Side-chain replacements in an antibody Fv designed against HicB

The target is HicB from Pseudomonadota: MKLLNYKGYVGTIEADLENNILFGKLAYIRDLVTYEAESLSELEKEFRQSVDLYLQDCLELGKEPNKPFKGVFNVRIGEELHREATIIAGDRSLNAFVTEAIKEKIFREKPSLR

The starting Fv, with heavy (HC) and light (LC) chains each numbered sequentially: VH: QVQLQESGPGLVKPSETLSLTCTVSGFPFFSFIIHWVRQAPGKGLEWLGVIPSNGIRYYNTPFTSRLTISVDTSKNQFSLKLSSVTAADTAVYYCARSVGDAFHHWGQGTLVTVSS VL: EIVLTQSPDFQSVTPKEKVTITCRASQSVFYRLHWYQQKPDQSPKLLIKHVVYLMSGIPSRFSGSGSGTDFTLTINSLEAEDAATYYCQQTYEENTTFGQGTKLEIK

The predicted pose of the binder on its target:
């Protein structure tokens, strides 16, 4: 499924075929930000405008924008993997080891562009 | 396409209650926010109030004692009641749907005349 | 309440000329300002949202500018079909308000 992307925000694309309208929302944040249009090119414009306005609203209200990807999250990997990752990381930080592991996994699973 | 249609009586007697319905269609359910706006003959636009499909409403201050806006989500119908009307309430009444905060879609309007 | 004052109230205009309509807010509305066109016996039509964003299907001769308290709607080369009343609207406050309107007529 393709997602719209702008200023670090991603937006969904959905179709209502009965009413001939495209719509979506900003994904992976708590705040609800929606957009709609009758064509894909117009939907992309509406999405970009919605992100810009959301950020302006947050600035105006003194509110920290919800961010979909903060680079920090919790995982539960179990004691054995935690111990082995720590030992193998050695004098590297565990964060650096995990970051490299995630990069390798992502690279392996991304489709290639030709 | 989003469509809005106002309906109600064209004539209301002074001191009675004006009652209008706006029927809305052609939209994603969660983006449904309906405003009521009126325009006296030859005059400008006057915002009356807003109600989203979840029923949480806000009225323009001068109308808080006389105005009731409601929604029936099972019928996609929004209602306006304005009590104790006078000739000053003679106007074309519009319902409008906002996307974000701009009023993207407007009904055709319905004239309500307050006269004996 | 935020008051929007449009100028002029009325203007008679020759086709092909540039027309400028202003909207002044009694306090800053940031970018929460929109422009509507209303032809006789018709509903208002959203032309421009958030000061500068032209709605789909609106001719490119229409443009908007400004920020804060001073805003301008420009029609770069007037067409006969542009004869209408134009309203600005602020949505910075929950109690949204409209300007008093600017009526354009064709000479």
């Amino acid at each position: 499924m393709k997602l719209l992307n702008y200023k670090g925000y991603v937006g969904t694309i959905e179709a209502d075929l009965e009413n001939n309208i495209l719509f979506g929302k900003l994904a992976y944040i708590r705040d609800l930000v929606t957009y709609e249009a009758e064509s894909l090119s117009e939907l992309e414009k509406e999405f970009r405008q919605s992100v810009d306005l959301y950020l302006q609203d947050c600035l105006e209200l003194g509110k920290e924008p919800n961010k979909p990807f903060k680079g920090v999250f919790n995982v539960r990997i179990g004691e054995e993997l935690h111990r082995e990752a720590t030992i193998i990381a050695g004098d590297r930080s565990l964060n650096a080891f995990v970051t490299e592991a995630i990069k390798e996994k992502i690279f392996r699973e991304k489709p290639s562009l030709r | 396409q989003v469509q809005l249609q106002e309906s109600g009586p064209g004539l209301v007697k002074p001191s009675e209650t004006l009652s209008l319905t706006c029927t809305v269609s052609g939209f994603p359910f969660f983006s449904f926010i309906i405003h009521w706006v009126r325009q006296a003959p030859g005059k400008g636009l006057e915002w009356l109030g807003v109600i989203p499909s979840n029923g949480i409403r806000y009225y323009n201050t001068p109308f808080t004692s006389r105005l009731t806006i409601s929604v029936d989500t099972s019928k996609n119908q929004f209602s306006l009641k304005l009590s104790s009307v006078t000739a000053a309430d003679t106007a074309v009444y519009y319902c409008a749907r906002s996307v974000g905060d701009a009023f993207h879609h407007w009904g055709q309007g319905t004239l309500v005349t307050v006269s004996s | 309440e935020i008051v929007l004052t449009q100028s002029p109230d009325f203007q008679s205009v020759t086709p092909k000329e540039k027309v400028t309509i202003t909207c002044r807010a009694s306090q800053s509305v940031f970018y929460r300002l929109h422009w509507y066109q209303q032809k006789p016996d018709q509903s208002p039509k959203l032309l421009i949202k958030h000061v500068v964003y032209l709605m789909s299907g609106i001719p490119s001769r229409f443009s908007g500018s400004g920020s804060g308290t001073d805003f301008t709607l420009t029609i770069n080369s007037l067409e006969a079909e542009d004869a209408a009343t134009y309203y600005c609207q602020q949505t910075y406050e929950e109690n949204t308000t409209f300007g008093q309107g600017t009526k354009l007529e064709i000479k």

All structures here are predicted, and every binding outcome is inferred from them rather than measured.

Trial 1, HC P28L + HC S31A + LC Y31D + LC S56D, underperforms the starting design in silico. Neither version has a reliable placement on HicB, so contacts cannot explain these changes to CDR-H1, CDR-L1 and CDR-L2. The start remains the working design.

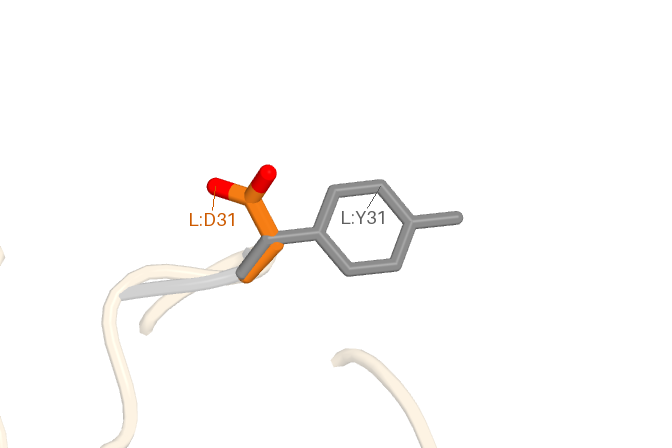
LC Y31D, with no target residue near enough to draw; close-ups show old side chains in gray, new ones in orange and target residues in blue. Each close-up shows one of several predicted models, with close polar atoms joined by dashes; only those that persist from model to model count as bonds in the text.

In trial 2, HC F30E + LC H50G, predicted binding is weaker. CDR-H1 and CDR-L2 each lose a ring, but with the binding mode still uncertain, the cause is unclear. Neither replacement is kept.

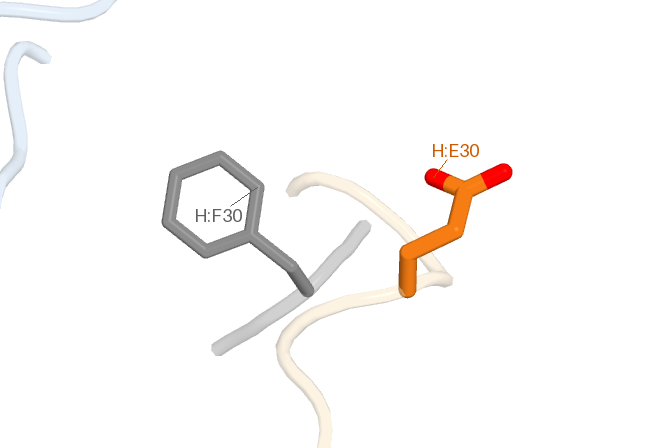
HC F30E, with the old binder laid onto the new pose and no target residue within drawing range.

Trial 3 makes LC F30R + LC R32Y in CDR-L1 and is less likely to bind, by the model. The aromatic ring and positive charge effectively trade places, no dependable complex emerges, and the pair is dropped.

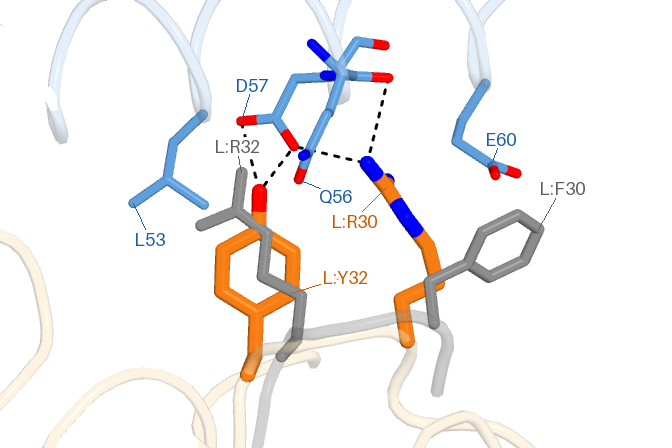
LC F30R + LC R32Y beside target L53, Q56, D57 and E60.

With trial 4, HC F29P + LC Y31H, the modelled interface improves. The Fv now takes a defined position, with HC P29 in CDR-H1 resting against target F23 and LC H31 in CDR-L1 hydrogen bonding to target E60. Proline may stiffen its loop in a useful shape, and histidine can donate a hydrogen bond to a carboxylate, but their contributions cannot be separated. This becomes the working design.

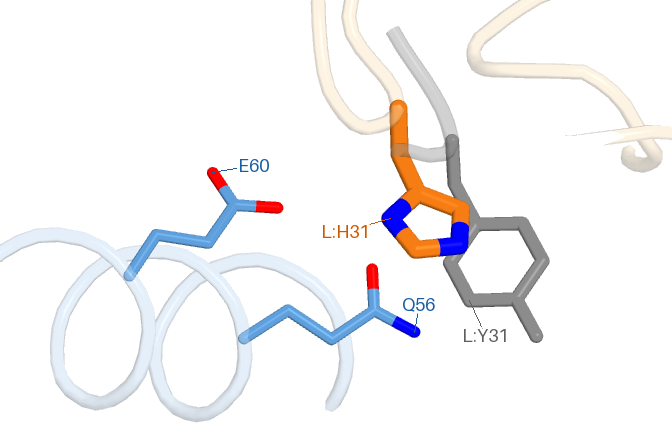
LC Y31H beside target Q56 and E60.

Trial 5, HC S31K + LC F30R, is expected to be a weaker binder and is set aside. HC S31 in CDR-H1 has no consistent partner, whereas LC F30 in CDR-L1 lies against target E60. An arginine near that glutamate looks sensible, yet with both new positive charges the placement becomes uncertain, for reasons the contacts do not reveal.

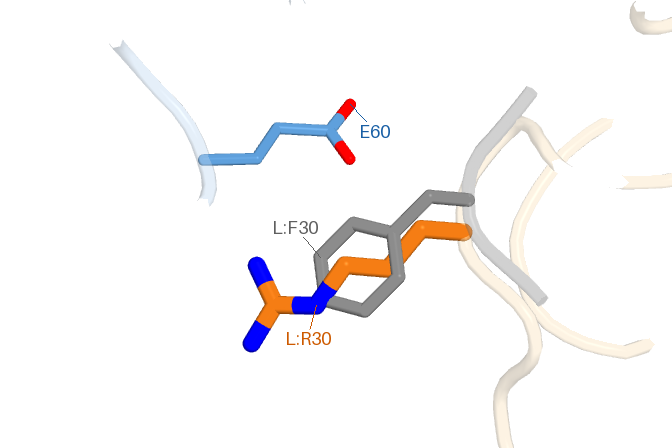
LC F30R beside target E60.

Trial 6 combines HC F30W + LC R32S + LC Y53K + LC S56M, and predicted binding is far weaker. In the working design, HC F30 touches target F23 and T34, LC R32 forms a salt bridge with target D57, and in CDR-L2 LC Y53 and LC S56 meet target Q49 and E42 respectively. The rejected variant has no reliable pose. Serine cannot keep the salt bridge and tryptophan may be too bulky, though neither is tested alone.

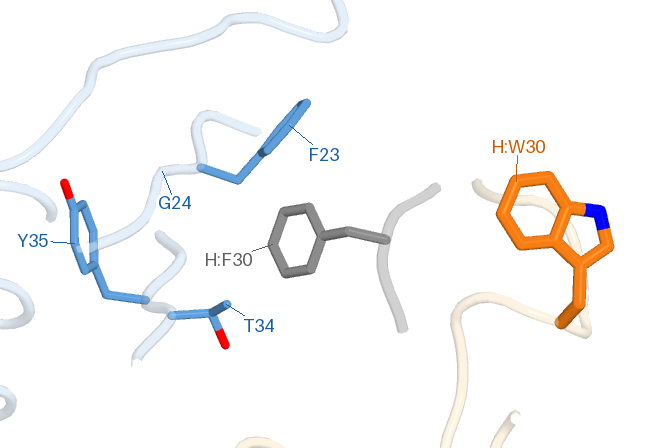
HC F30W, laid onto the earlier pose, with target F23, G24, T34 and Y35.

Trial 7, HC F30L + HC R97N + LC H50Y + LC Y53T, underperforms by a wide margin in silico. Asparagine removes the charge with which HC R97 in CDR-H3 pairs with target E36. The other replacements alter rings that contact HicB: HC F30 on target F23 and T34, LC H50 on target L53, and LC Y53 on target Q49. Any of these could explain why the Fv no longer docks convincingly, and none is kept.

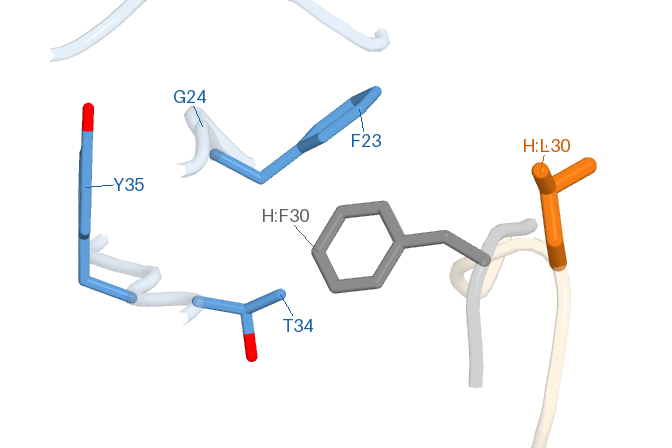
HC F30L, superposed on the earlier pose, with target F23, G24, T34 and Y35.

In trial 8, HC F30N + HC I56D + LC F30R + LC R32Y, the modelled interface deteriorates. HC I56 in CDR-H2 has no steady contact to lose. The uncertain placement more plausibly reflects a small polar amide replacing the ring beside target F23, or a neutral tyrosine replacing the arginine paired with target D57. The working design stands.

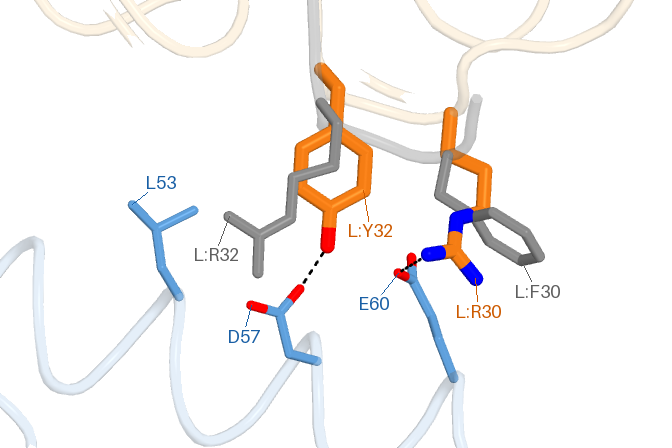
LC F30R + LC R32Y near target L53, D57 and E60.

Trial 9, HC P28S + HC V99H + LC F30R + LC R32E, is much less likely to bind, by the model, and is discarded. Beforehand, HC P28 in CDR-H1 nestles against target I21, F23 and E36, and HC V99 in CDR-H3 also touches E36; afterwards no pose is trustworthy. A likely liability is LC R32E, which would turn attraction to target D57 into repulsion.

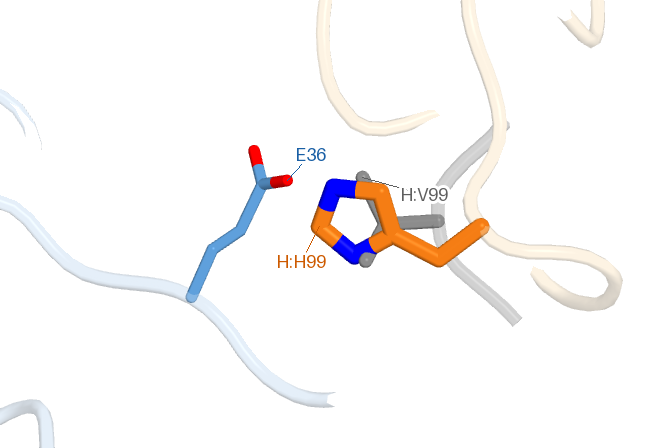
HC V99H, laid onto the earlier pose, with target E36.

Trial 10, HC P28S + HC S31K + HC G100K + LC F30R, outperforms the working design in silico. HC S28 trades the proline's packing for a hydrogen bond to target E36, while HC K31 finds no steady partner. In CDR-H3, where glycine makes no lasting contact, HC K100 hydrogen bonds to target S50 and the backbone of target T34 and lies against target L53. LC R30 keeps contact with target E60 and adds a hydrogen bond to its backbone. Elsewhere, HC F27 and HC F30 gain packing, while HC Q1 and HC V99 lose contacts.

Lysine, with its long hydrocarbon stem and polar tip, appears well suited to the mixed surface facing HC position 100. The other three replacements have all appeared in unsuccessful company, but no variant isolates HC G100K. All four are carried forward.

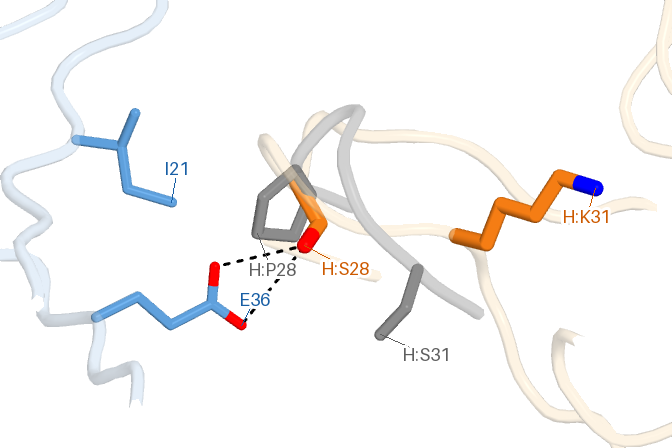
HC P28S + HC S31K with target I21 and E36, the old binder laid onto the new pose.

For trial 11, HC F32Q + HC S53D + HC H104R + LC H31Y, predicted binding is stronger. HC positions 32 and 53, in CDR-H1 and CDR-H2, have no regular partner before or after. HC H104 in CDR-H3 has none either, but the longer, positively charged arginine forms a salt bridge with target E42. LC H31 by now touches target Q56 and hydrogen bonds to target D57; the restored tyrosine keeps both interactions and adds target L53 and a hydrogen bond to the D57 backbone. LC R30 also gains a salt bridge with target E60. Charge pairing and the larger ring may both help, and the set is adopted.

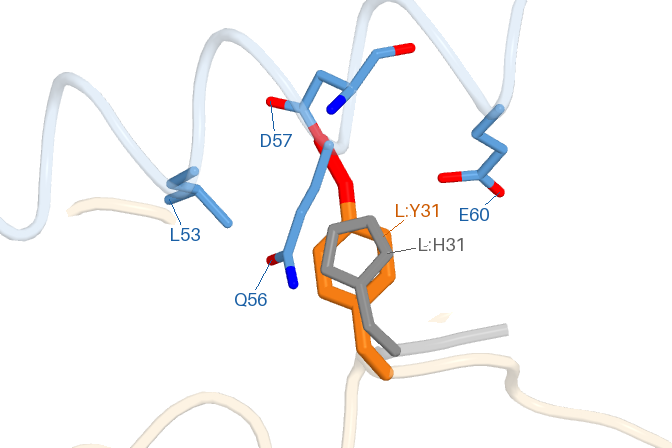
LC H31Y with target L53, Q56, D57 and E60.

Trial 12, HC G26Y + HC V99F, is expected to be a stronger binder. HC G26 in CDR-H1 only grazes target N19, whereas tyrosine spreads over target D16, N19 and I21. Likewise, HC V99 scarcely reaches target E36, whereas phenylalanine meets target Y35, E36 and E46. The rings probably fill space left empty by the small residues, outweighing the loss of the HC S28 hydrogen bond and of HC Q1's contact with target E38. Both enter the working design.

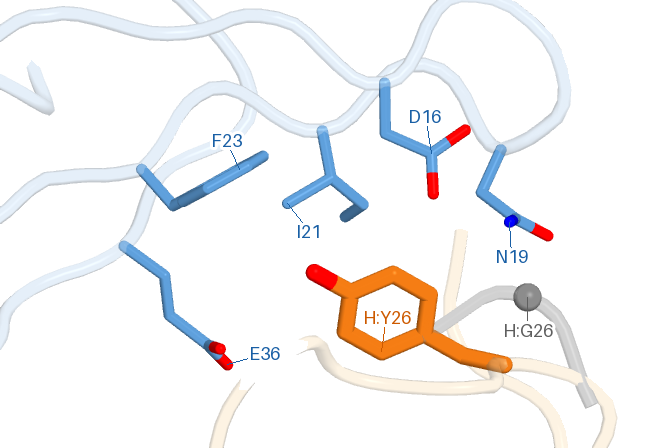
HC G26Y with target D16, N19, I21, F23 and E36, the old binder laid onto the new pose.

With trial 13, LC H50I + LC Y53E in CDR-L2, the modelled interface deteriorates sharply. LC I50 still touches target L53 and LC E53 still touches target Q49, so the contacts do not explain the drop. A new carboxylate may be unwelcome beside this acid-rich helix, or branched isoleucine may fit less well than a flat ring. The pair is rejected.

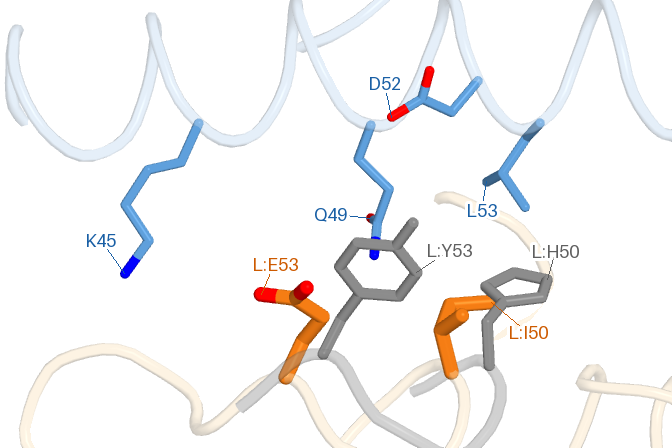
LC H50I + LC Y53E with target K45, Q49, D52 and L53.

Trial 14, HC Y26F + LC Y53L, is more likely to bind, by the model. Without the hydroxyl, HC F26 keeps target D16 and I21 and exchanges target N19 for F23, a nonpolar neighbour that plausibly suits it. HC S25 now hydrogen bonds to target N19, and HC F30 gains contact with target G24. LC L53 stays against target Q49, suggesting that this contact needs no aromatic ring. Both replacements are retained.

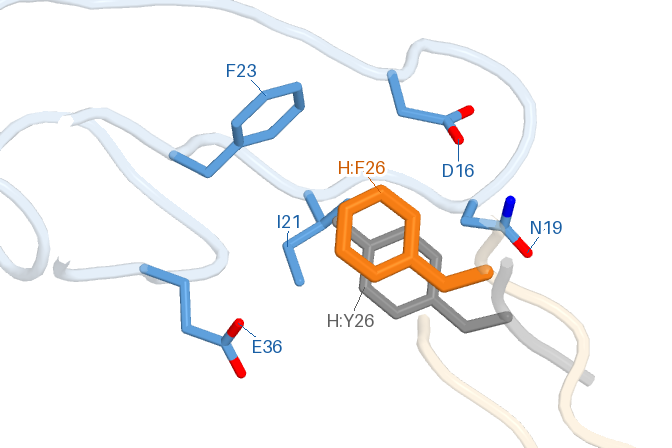
HC Y26F with target D16, N19, I21, F23 and E36.

In trial 15, HC F26G + HC F99Q + HC K100N + LC R32Q, predicted binding is much weaker. The replacements remove two packed rings, shorten the side chain that reaches target T34, S50 and L53, and neutralize the partner of target D57. The complex loses its defined arrangement, probably through several of these losses, and the working design is unchanged.

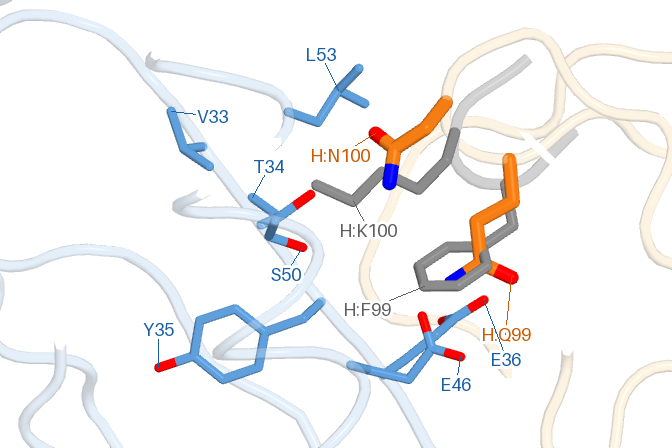
HC F99Q + HC K100N with target V33, T34, Y35, E36, E46, S50 and L53.

Trial 16, HC F26S + HC F30V, greatly underperforms in silico and is not kept. HC F26 covers target D16, I21 and F23, and HC F30 at this stage lies on target G24, K25, L32 and T34. With smaller side chains the Fv has no credible placement, suggesting that one or both CDR-H1 rings anchor it on the target's strands.

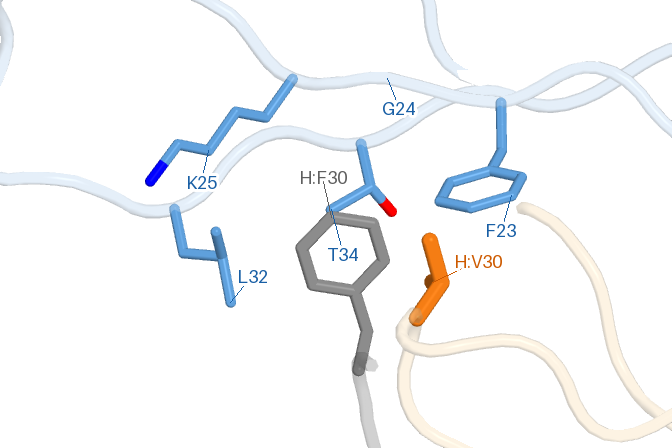
HC F30V, laid onto the earlier pose, with target F23, G24, K25, L32 and T34.

The best design overall comes from trial 14. It far outperforms the start in silico, although its predicted interface is only moderately confident.

Its sequence is: VH: QVQLQESGPGLVKPSETLSLTCTVSFFSPFKQIIHWVRQAPGKGLEWLGVIPDNGIRYYNTPFTSRLTISVDTSKNQFSLKLSSVTAADTAVYYCARSFKDAFRHWGQGTLVTVSS VL: EIVLTQSPDFQSVTPKEKVTITCRASQSVRYRLHWYQQKPDQSPKLLIKHVVLLMSGIPSRFSGSGSGTDFTLTINSLEAEDAATYYCQQTYEENTTFGQGTKLEIK

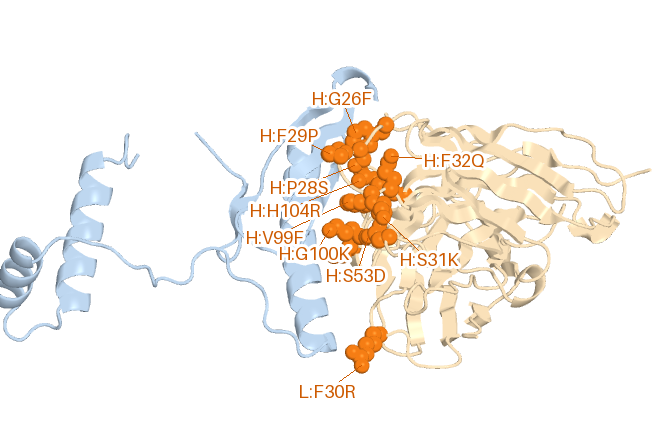
The final complex, with HicB in pale blue, the Fv in pale orange and side chains that differ from the start as orange spheres.

The predictions favor aromatic packing on the strands of HicB and positive charges opposite its acidic residues. Phenylalanines at HC 26, 30 and 99, with proline at HC 29, cover the surface around target I21, F23, T34 and Y35. HC R97, HC R104, LC R30, LC R32 and the framework residue LC K49 pair with target E36, E42, E60, D57 and E46 respectively. Along the target helix, the model prefers a long hydrogen-bond donor at HC 100, tyrosine at LC 31, histidine at LC 50 and an uncharged side chain such as leucine at LC 53.

The predictions disfavor shrinking the heavy-chain rings, removing the salt-bridging arginines and placing acids against the helix. Every variant that replaces HC F30, LC R32 or LC H50 fares worse. Because replacements are always made in groups, these preferences are inferences from combinations and their modelled contacts.